# Worked problems: a nanobody against a HAD-IB family hydrolase

The target is the HAD-IB family hydrolase from Alphaproteobacteria; the sequence shown may be one domain of it.

Target sequence: MTSAHLSSVPATAPDLVVFDLDQTITTNDTYVYFLLSVLRKRPWRLVYCIPLPFAVAMHKMGLRNNTWLKRVFLRAICGGCEREFVEQLGDDVAGRVISKKLRPGAIPVLERHKNRGDRIAIATASIDIYALAIAERLGIDKVDVLCTQAQWNGSKLTGDLASQNLYGSNKTRAVQNWAESAGRSDIDVAYSDHHSDFSLLESARHGVAVNPNDRLMKLASEADLEVVDWNVIG

The binder is a nanobody, numbered sequentially along the chain rather than by an antibody scheme. Starting sequence: EVQLVESGGGLVQPGGSLRLSCTASGMISSIHFMGWYRQAPGNQRELAATIFDSGRTLYADSVKGRFTISRDKNTVYLQMNSLKPEDTAVYYCHLGISRGVDTGEFYWGQGTQVTVSS

A model of the two together, with the target as the first chain:
Amino acid sequence: MTSAHLSSVPATAPDLVVFDLDQTITTNDTYVYFLLSVLRKRPWRLVYCIPLPFAVAMHKMGLRNNTWLKRVFLRAICGGCEREFVEQLGDDVAGRVISKKLRPGAIPVLERHKNRGDRIAIATASIDIYALAIAERLGIDKVDVLCTQAQWNGSKLTGDLASQNLYGSNKTRAVQNWAESAGRSDIDVAYSDHHSDFSLLESARHGVAVNPNDRLMKLASEADLEVVDWNVIG
Amino acid sequence: EVQLVESGGGLVQPGGSLRLSCTASGMISSIHFMGWYRQAPGNQRELAATIFDSGRTLYADSVKGRFTISRDKNTVYLQMNSLKPEDTAVYYCHLGISRGVDTGEFYWGQGTQVTVSS
Repeated sequence: MTSAHLSSVPATAPDLVVFDLDQTITTNDTYVYFLLSVLRKRPWRLVYCIPLPFAVAMHKMGLRNNTWLKRVFLRAICGGCEREFVEQLGDDVAGRVISKKLRPGAIPVLERHKNRGDRIAIATASIDIYALAIAERLGIDKVDVLCTQAQWNGSKLTGDLASQNLYGSNKTRAVQNWAESAGRSDIDVAYSDHHSDFSLLESARHGVAVNPNDRLMKLASEADLEVVDWNVIG
Repeated sequence: EVQLVESGGGLVQPGGSLRLSCTASGMISSIHFMGWYRQAPGNQRELAATIFDSGRTLYADSVKGRFTISRDKNTVYLQMNSLKPEDTAVYYCHLGISRGVDTGEFYWGQGTQVTVSS
């Protein structure tokens, strides 16, 4: 009895590949970009921003974590906003990100993985409102977008999160769950720019630090991770 | 060396059409993508359309449904229909080639002016 069907296809199973979004695929922080866009459309919400410097100070003093700070900003700027306004603005932001805010080197790498038939996910702390719209334009299916979810009460944003903030270990766990849904215990490649994703990069068979921040550069050097520069412009 | 020769720009009335072309010549190893960026006066250069070696395309929202990018070997075309005054810009051909490693070589054309005016 031969095992011909076992030797032909499973040995070439597609890679599982994960990209961070902000400052990995994009040149900017899309959460900040979205919040500024809300303020441009509704400048009266700047009144709610008056306490935000205090919130930033509390975070920098170590009294409050990154997730708390994200919720404070989201509530101040977007709390109570109507679904139609928020979704249209998220779509508009996604269009501007695609036209103006992509790292030149990110798109060829993404395309190369698609050509190989790899399964590609985006894993991001960014909010579903605009993250899904960006991913759609990049040709990534919604089921492969792992993002932080905003909370709604009826047709209005509450300003809180409906999911855990996909930051640090929460992002790594979400990616692991995604890999398990594809029948895998690990992922093949991960791309990120920020030290909060170091555990994700280490969990992949091949972790890649993309234009890393100073802290990730140090960690990548110590862990012998590949470092790339996707801002190459000829 | 690699050269990009653009053509097809010009003046057209709103609602009109133009077809841009760009031919890459020289030491071309493996074209990964060809595309078009545009720059209006006072603005930063922005993506209009890109076509990859796979045949997949990427369009800016502002041109989707009106512009069609296509490629024949070393020549990329941009069919621009239903032109609006907002489409007035210098259009630059953009070429990416691969040398077999994760190092991109990117080239820009000199640009061709498109003016949409009544």

The structures and binding changes below are a computational model's predictions; none of them has been measured.

## Arg56Ile

Problem: Arg56 sits in CDR2 of the nanobody. Does Arg56Ile impair predicted binding to the target?

Solution: Yes, binding is predicted to be impaired, and by a large margin. In the starting design, Arg56 forms a salt bridge with the target's Glu111, hydrogen-bonds to Asn115 and lies against Lys114. With isoleucine there, the model no longer settles on a dependable way of docking, so there are no new contacts to read. A likely reason is charge: isoleucine is greasy and neutral, and cannot pair with an acidic glutamate. The mutation is dropped, and the starting design remains the best design so far.

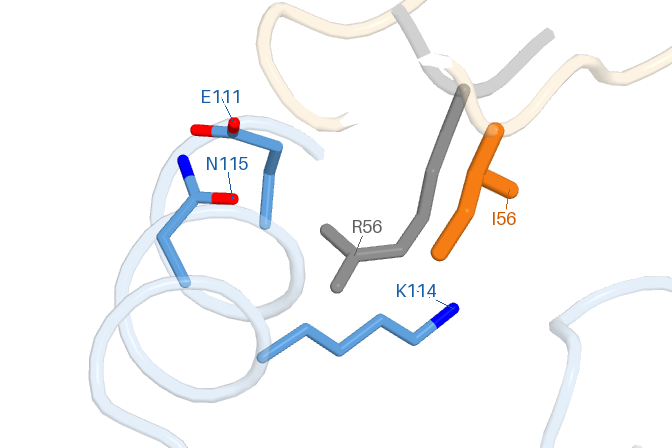
Close-up of Arg56Ile with target residues Glu111, Lys114 and Asn115; the old side chain is gray, the new one orange and the target's residues blue. Dashes in these pictures mark polar contacts in a single prediction; some don't hold up in repeat predictions, and the text doesn't count them.

## Phe33Leu

Problem: Phe33 is in CDR1. Tell me whether Phe33Leu leaves the binder better or worse at binding the target, by prediction, than the best design so far.

Solution: Better, the model predicts. Phe33 packs against the target's Pro108, and Leu33 does the same. Both side chains are nonpolar, which suits a proline surface, so it makes sense that the contact survives the swap. The contacts do not show why leucine should come out ahead of phenylalanine, however, and the gain is best taken as unexplained. The mutation is kept, so the best design so far now carries Leu33.

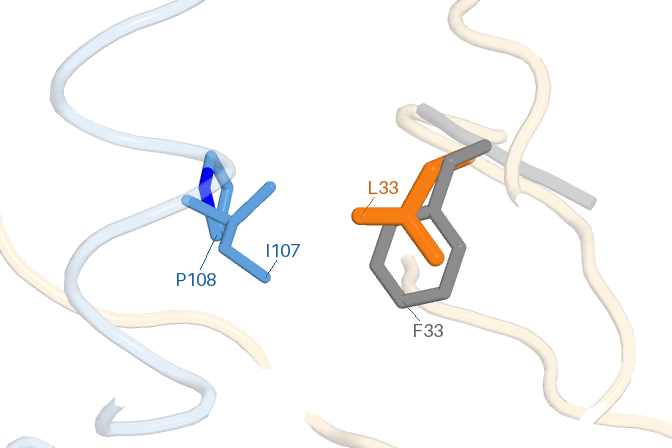
Close-up of Phe33Leu with target residues Ile107 and Pro108.

## Arg56Ser

Problem: Return to position 56 in CDR2, where the best design so far has arginine. Report the expected binding outcome of Arg56Ser.

Solution: Likely impaired relative to the best design so far, with a large predicted loss. Arg56 brings the same three contacts as before: the salt bridge with the target's Glu111, the hydrogen bond to Asn115 and the packing on Lys114. Once serine replaces it, the model again finds no docking arrangement it can stand behind. Serine is polar but small and uncharged, so polarity alone is probably no substitute for the positive charge facing Glu111. Arg56 stays.

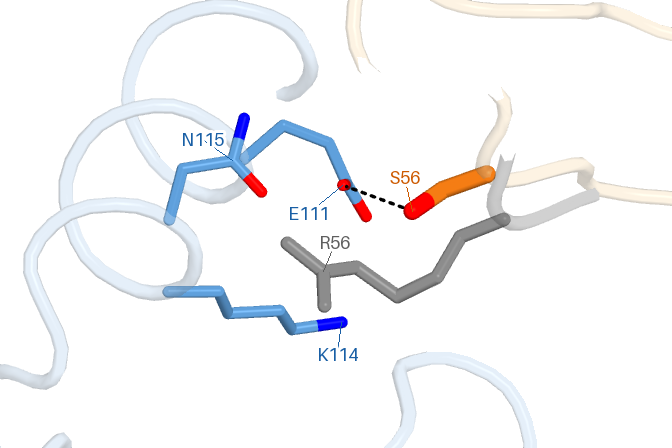
Close-up of Arg56Ser with target residues Glu111, Lys114 and Asn115.

## His32Glu

Problem: His32 is the CDR1 neighbor of Leu33. Gain, loss or no change in predicted binding from His32Glu?

Solution: A gain, according to the model. In the best design so far, His32 packs on the target's Pro108. In the mutant, Glu32 instead forms a salt bridge with the target's Arg112. The likely reason is simple charge pairing: an acidic side chain suits a basic arginine, and here that seems to be worth more than the histidine's packing. The mutation is kept, and the best design so far carries Glu32 and Leu33.

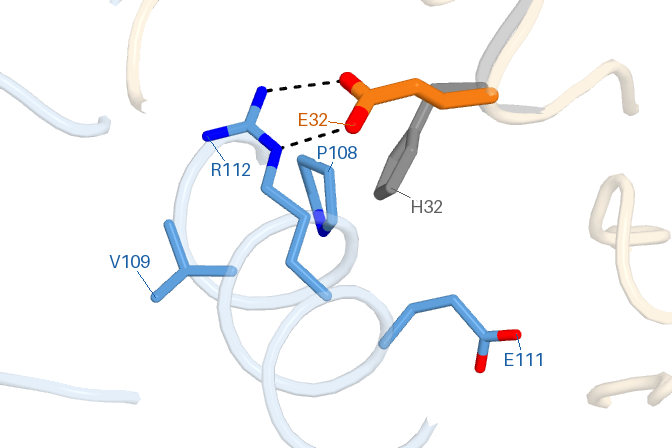
Close-up of His32Glu with target residues Pro108, Val109, Glu111 and Arg112.

## Ser98Gln

Problem: Ser98 lies near the beginning of CDR3. Would Ser98Gln leave the binder binding the target any differently from the best design so far?

Solution: Yes, more strongly, by prediction. Ser98 has no steady contact with the target. Gln98 is longer and reaches the target's Arg112, though only lightly. Greater length with retained polarity may help at the edge of a charged residue, but so slight a touch explains little of the improvement. The mutation is kept, and Gln98 joins Glu32 and Leu33 in the best design so far.

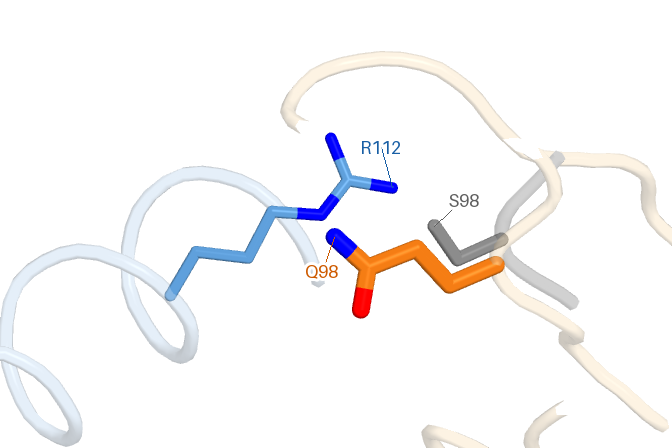
Close-up of Ser98Gln with target residue Arg112.

## Leu33Asp

Problem: Position 33 in CDR1 now holds leucine. If it held aspartate instead, would the binder be expected to hold onto the target more firmly?

Solution: No, far less firmly, the model predicts. Leu33 packs against the target's Pro108. For the Asp33 mutant, the model offers no docked arrangement that can be trusted, so what aspartate would touch is unknown. The probable reason is polarity: a charged side chain is poorly suited to a nonpolar proline, whereas both phenylalanine and leucine can pack there. Leu33 stays in the best design so far.

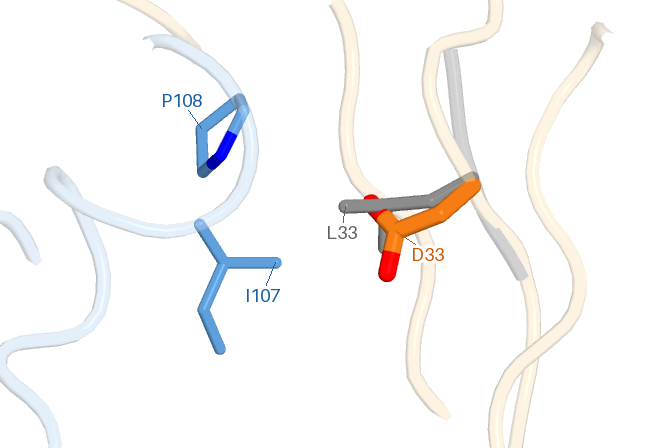
Close-up of Leu33Asp, laid onto the earlier design's pose, with target residues Ile107 and Pro108.

## Thr103Glu

Problem: Thr103 is in the middle of CDR3. Does Thr103Glu impair predicted binding to the target?

Solution: Yes, binding is predicted to be impaired. Thr103 makes only marginal contact with the target's Arg112, and Glu103 does no more. An acidic residue near an arginine might sound promising, yet no salt bridge appears in the model. Proximity to an opposite charge is evidently not enough by itself. Beyond that, the contacts look alike before and after, and they do not account for the loss. Thr103 stays.

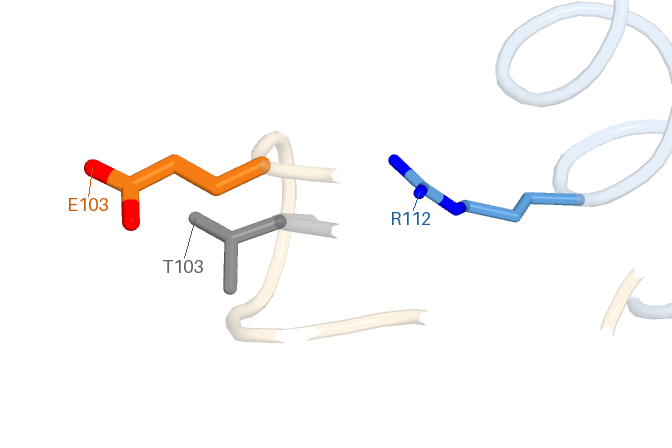
Close-up of Thr103Glu with target residue Arg112.

## Asp102Phe

Problem: Asp102 is also in CDR3, beside Thr103. Tell me whether Asp102Phe leaves the binder better or worse at binding the target, by prediction, than the best design so far.

Solution: Better, the model predicts. Asp102 forms a salt bridge with the target's Arg116, and its backbone hydrogen-bonds to Arg112. Phe102 gives these up. Its side chain packs on the target's Tyr191, His206, Val208 and Glu226, while its backbone hydrogen-bonds to Trp230. Nearby, the backbones of Gly100 and Val101 gain hydrogen bonds to Arg112, and Glu32 now also packs on Pro108. A large aromatic side chain probably suits this patch, which includes aromatic and nonpolar residues, better than a small charged one. The mutation is kept, so the best design so far carries Glu32, Leu33, Gln98 and Phe102.

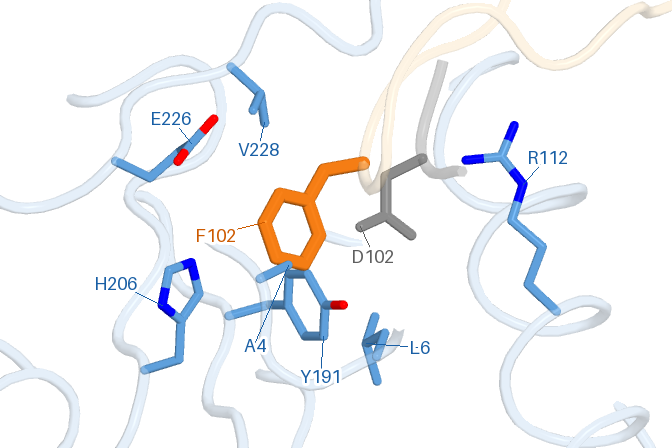
Close-up of Asp102Phe with target residues including Arg112, Tyr191, His206, Glu226 and Val228.

## Phe102Leu

Problem: Position 102 in CDR3 now holds phenylalanine. Report the expected binding outcome of Phe102Leu.

Solution: Likely comparable to the best design so far. Leu102 still packs on the target's Tyr191, Val208 and Glu226; it loses His206 and picks up Val228. The backbone hydrogen bond to Trp230 remains. Elsewhere, Glu32 no longer packs on Pro108, nor Thr103 on Val228. Leucine is smaller and not aromatic but still nonpolar, which may be what this patch mainly asks for. With no predicted advantage, the mutation is not adopted, and Phe102 stays.

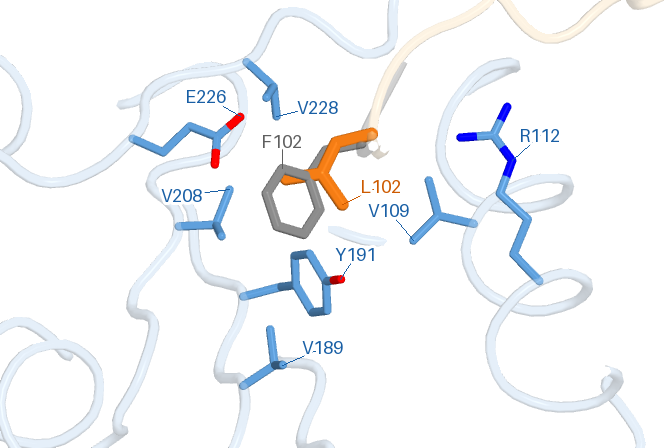
Close-up of Phe102Leu with target residues including Tyr191, Val208, Glu226 and Val228.

## Phe106Tyr

Problem: Phe106 sits toward the end of CDR3. Gain, loss or no change in predicted binding from Phe106Tyr?

Solution: No change to speak of, in the model's estimate. Phe106 packs on the target's Pro104, Gly105 and Pro108. Tyr106 keeps Gly105 and Pro108 but loses Pro104, while its backbone forms a hydrogen bond with the backbone of Gly234. The binder's Tyr107 also comes to pack on Gly234. Tyrosine keeps the aromatic ring, so similar packing is unsurprising, and the small gains and losses seem to balance. The best design so far keeps Phe106.

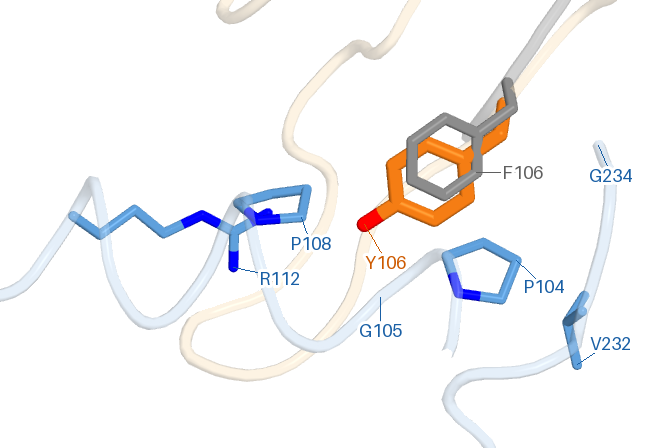
Close-up of Phe106Tyr with target residues including Pro104, Gly105, Pro108 and Gly234.

## Phe102Trp

Problem: Consider position 102 in CDR3 again, this time with a larger aromatic residue. Would Phe102Trp leave the binder binding the target any differently from the best design so far?

Solution: No, essentially no differently, by prediction. Trp102 retains every contact of Phe102: the packing on the target's Tyr191, His206, Val208 and Glu226, and the backbone hydrogen bond to Trp230. It adds packing on Val189 and Val228. More contact does not bring a better prediction here, perhaps because phenylalanine already fills enough of the nonpolar patch. Phe102 stays.

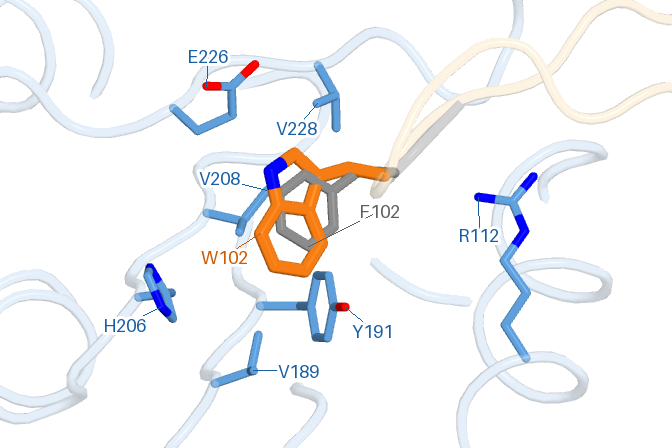
Close-up of Phe102Trp with target residues including Val189, Tyr191, His206, Val208, Glu226 and Val228.

## Arg56Gly

Problem: Arg56 in CDR2 comes up once more, now with its side chain removed altogether. If glycine stood there, would the binder be expected to hold onto the target more firmly?

Solution: No, less firmly, the model predicts. Arg56 still forms its salt bridge with the target's Glu111, hydrogen-bonds to Asn115 and packs on Lys114. Gly56 merely grazes Glu111. Nearby, the binder's Leu58 shifts its packing from Ile98 to Ile107. As with isoleucine and serine, the positive charge is gone, which probably accounts for the loss. The setback is smaller than for those two, but they were tried in earlier designs, so the residues cannot be ranked fairly. Arg56 stays.

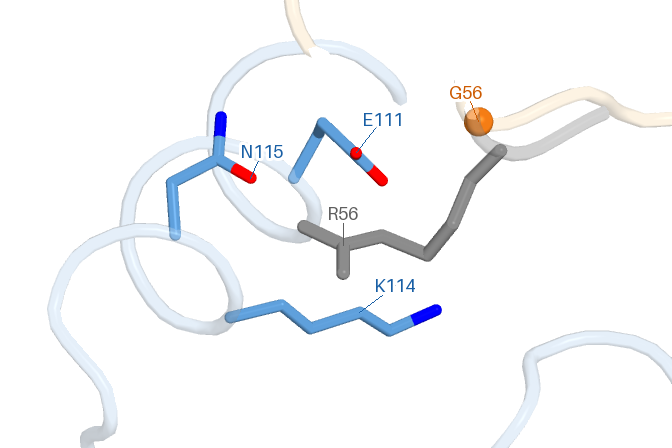
Close-up of Arg56Gly with target residues Glu111, Lys114 and Asn115.

## Leu58Glu

Problem: Leu58 lies at the far end of CDR2. Does Leu58Glu impair predicted binding to the target?

Solution: Yes, binding is predicted to be impaired, and severely. Leu58 packs on the target's Ile98, one nonpolar side chain against another. With Glu58, the model arrives at no reliable docked arrangement. The likely reason is that a charged side chain is a poor partner for isoleucine. Leu58 stays in the best design so far.

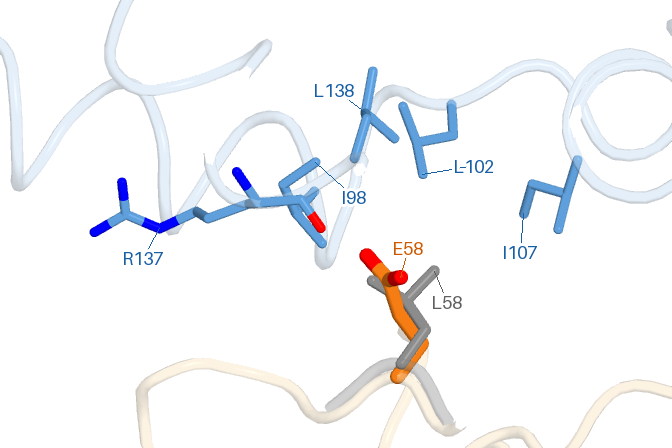
Close-up of Leu58Glu, laid onto the earlier design's pose, with target residues including Ile98, Leu102, Ile107 and Arg137.

## Phe106Met

Problem: Position 106 in CDR3 holds phenylalanine. Tell me whether Phe106Met leaves the binder better or worse at binding the target, by prediction, than the best design so far.

Solution: Neither; predicted binding looks about equal. Phe106 packs on the target's Pro104, Gly105 and Pro108, and Met106 loses all three contacts. In exchange, its backbone hydrogen-bonds with the backbone of Gly234, and the binder's Tyr107 packs on Gly234, as in the Tyr106 mutant. These new contacts may offset the lost packing. The mutation is not adopted, and Phe106 stays.

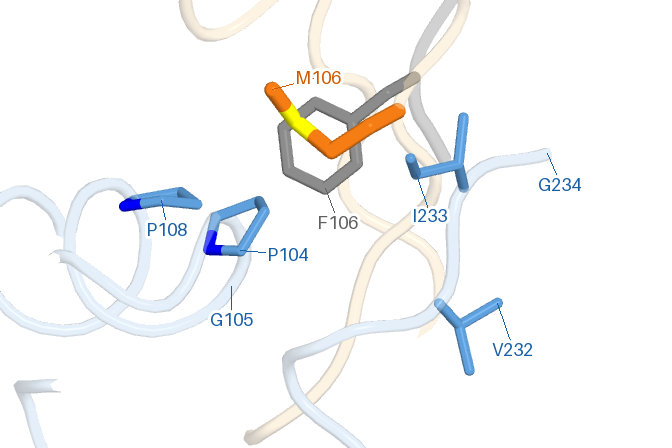
Close-up of Phe106Met with target residues including Pro104, Gly105, Pro108 and Gly234.

## Ser54Gln

Problem: Ser54 is in CDR2, two residues before Arg56. Report the expected binding outcome of Ser54Gln.

Solution: Likely comparable to the best design so far. Ser54 hydrogen-bonds to the target's Glu111. Gln54 gives up that bond and packs on Asn115 instead. Both residues are polar and uncharged, and one modest contact seems to stand in for the other. The mutation is not adopted, and Ser54 stays.

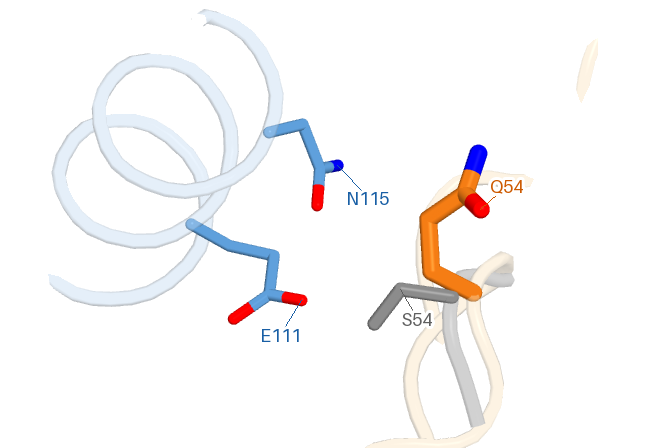
Close-up of Ser54Gln with target residues Glu111 and Asn115.

## The final design

The best design overall is the Asp102Phe mutant, which carries His32Glu/Phe33Leu/Ser98Gln/Asp102Phe. It is predicted to bind far better than the starting design.

Final sequence: EVQLVESGGGLVQPGGSLRLSCTASGMISSIELMGWYRQAPGNQRELAATIFDSGRTLYADSVKGRFTISRDKNTVYLQMNSLKPEDTAVYYCHLGIQRGVFTGEFYWGQGTQVTVSS

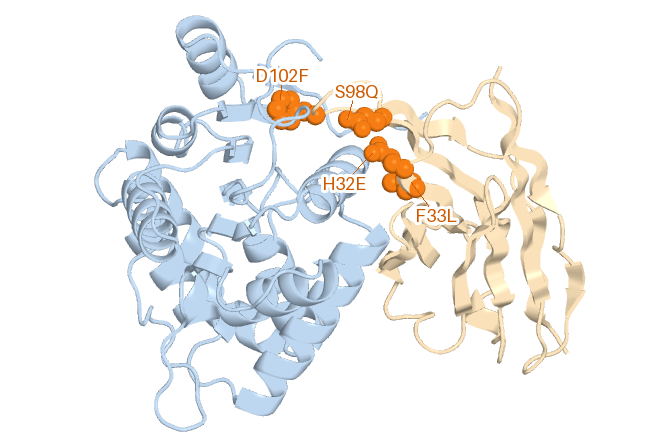
The whole final complex, with the target in pale blue, the binder in pale orange and the side chains that differ from the start shown as orange spheres.

## What this target wants from a binder

The predictions favor matching each part of the target's surface with its own chemistry. In CDR2, keep arginine at position 56 to face the target's Glu111: isoleucine, serine and glycine all lose out. Keep a nonpolar residue at 58, where leucine meets Ile98, and avoid glutamate. Position 54 is more forgiving, with serine and glutamine about equal.

In CDR1, position 33 calls for a nonpolar side chain against Pro108. Leucine is favored over phenylalanine, and aspartate should be avoided. Position 32 favors glutamate, which can pair with Arg112.

In CDR3, position 102 favors a sizable nonpolar side chain: phenylalanine, leucine and tryptophan score alike, and phenylalanine improves on aspartate. Position 106 accepts phenylalanine, tyrosine or methionine. Glutamine is favored over serine at 98, though its contact explains little, and glutamate at 103 is best avoided, for reasons the contacts leave open.

Some framework contacts also appear in the final model, such as Asp61 with Arg137 and Leu47 with Ser99. No mutation tests them, so their importance remains an open question.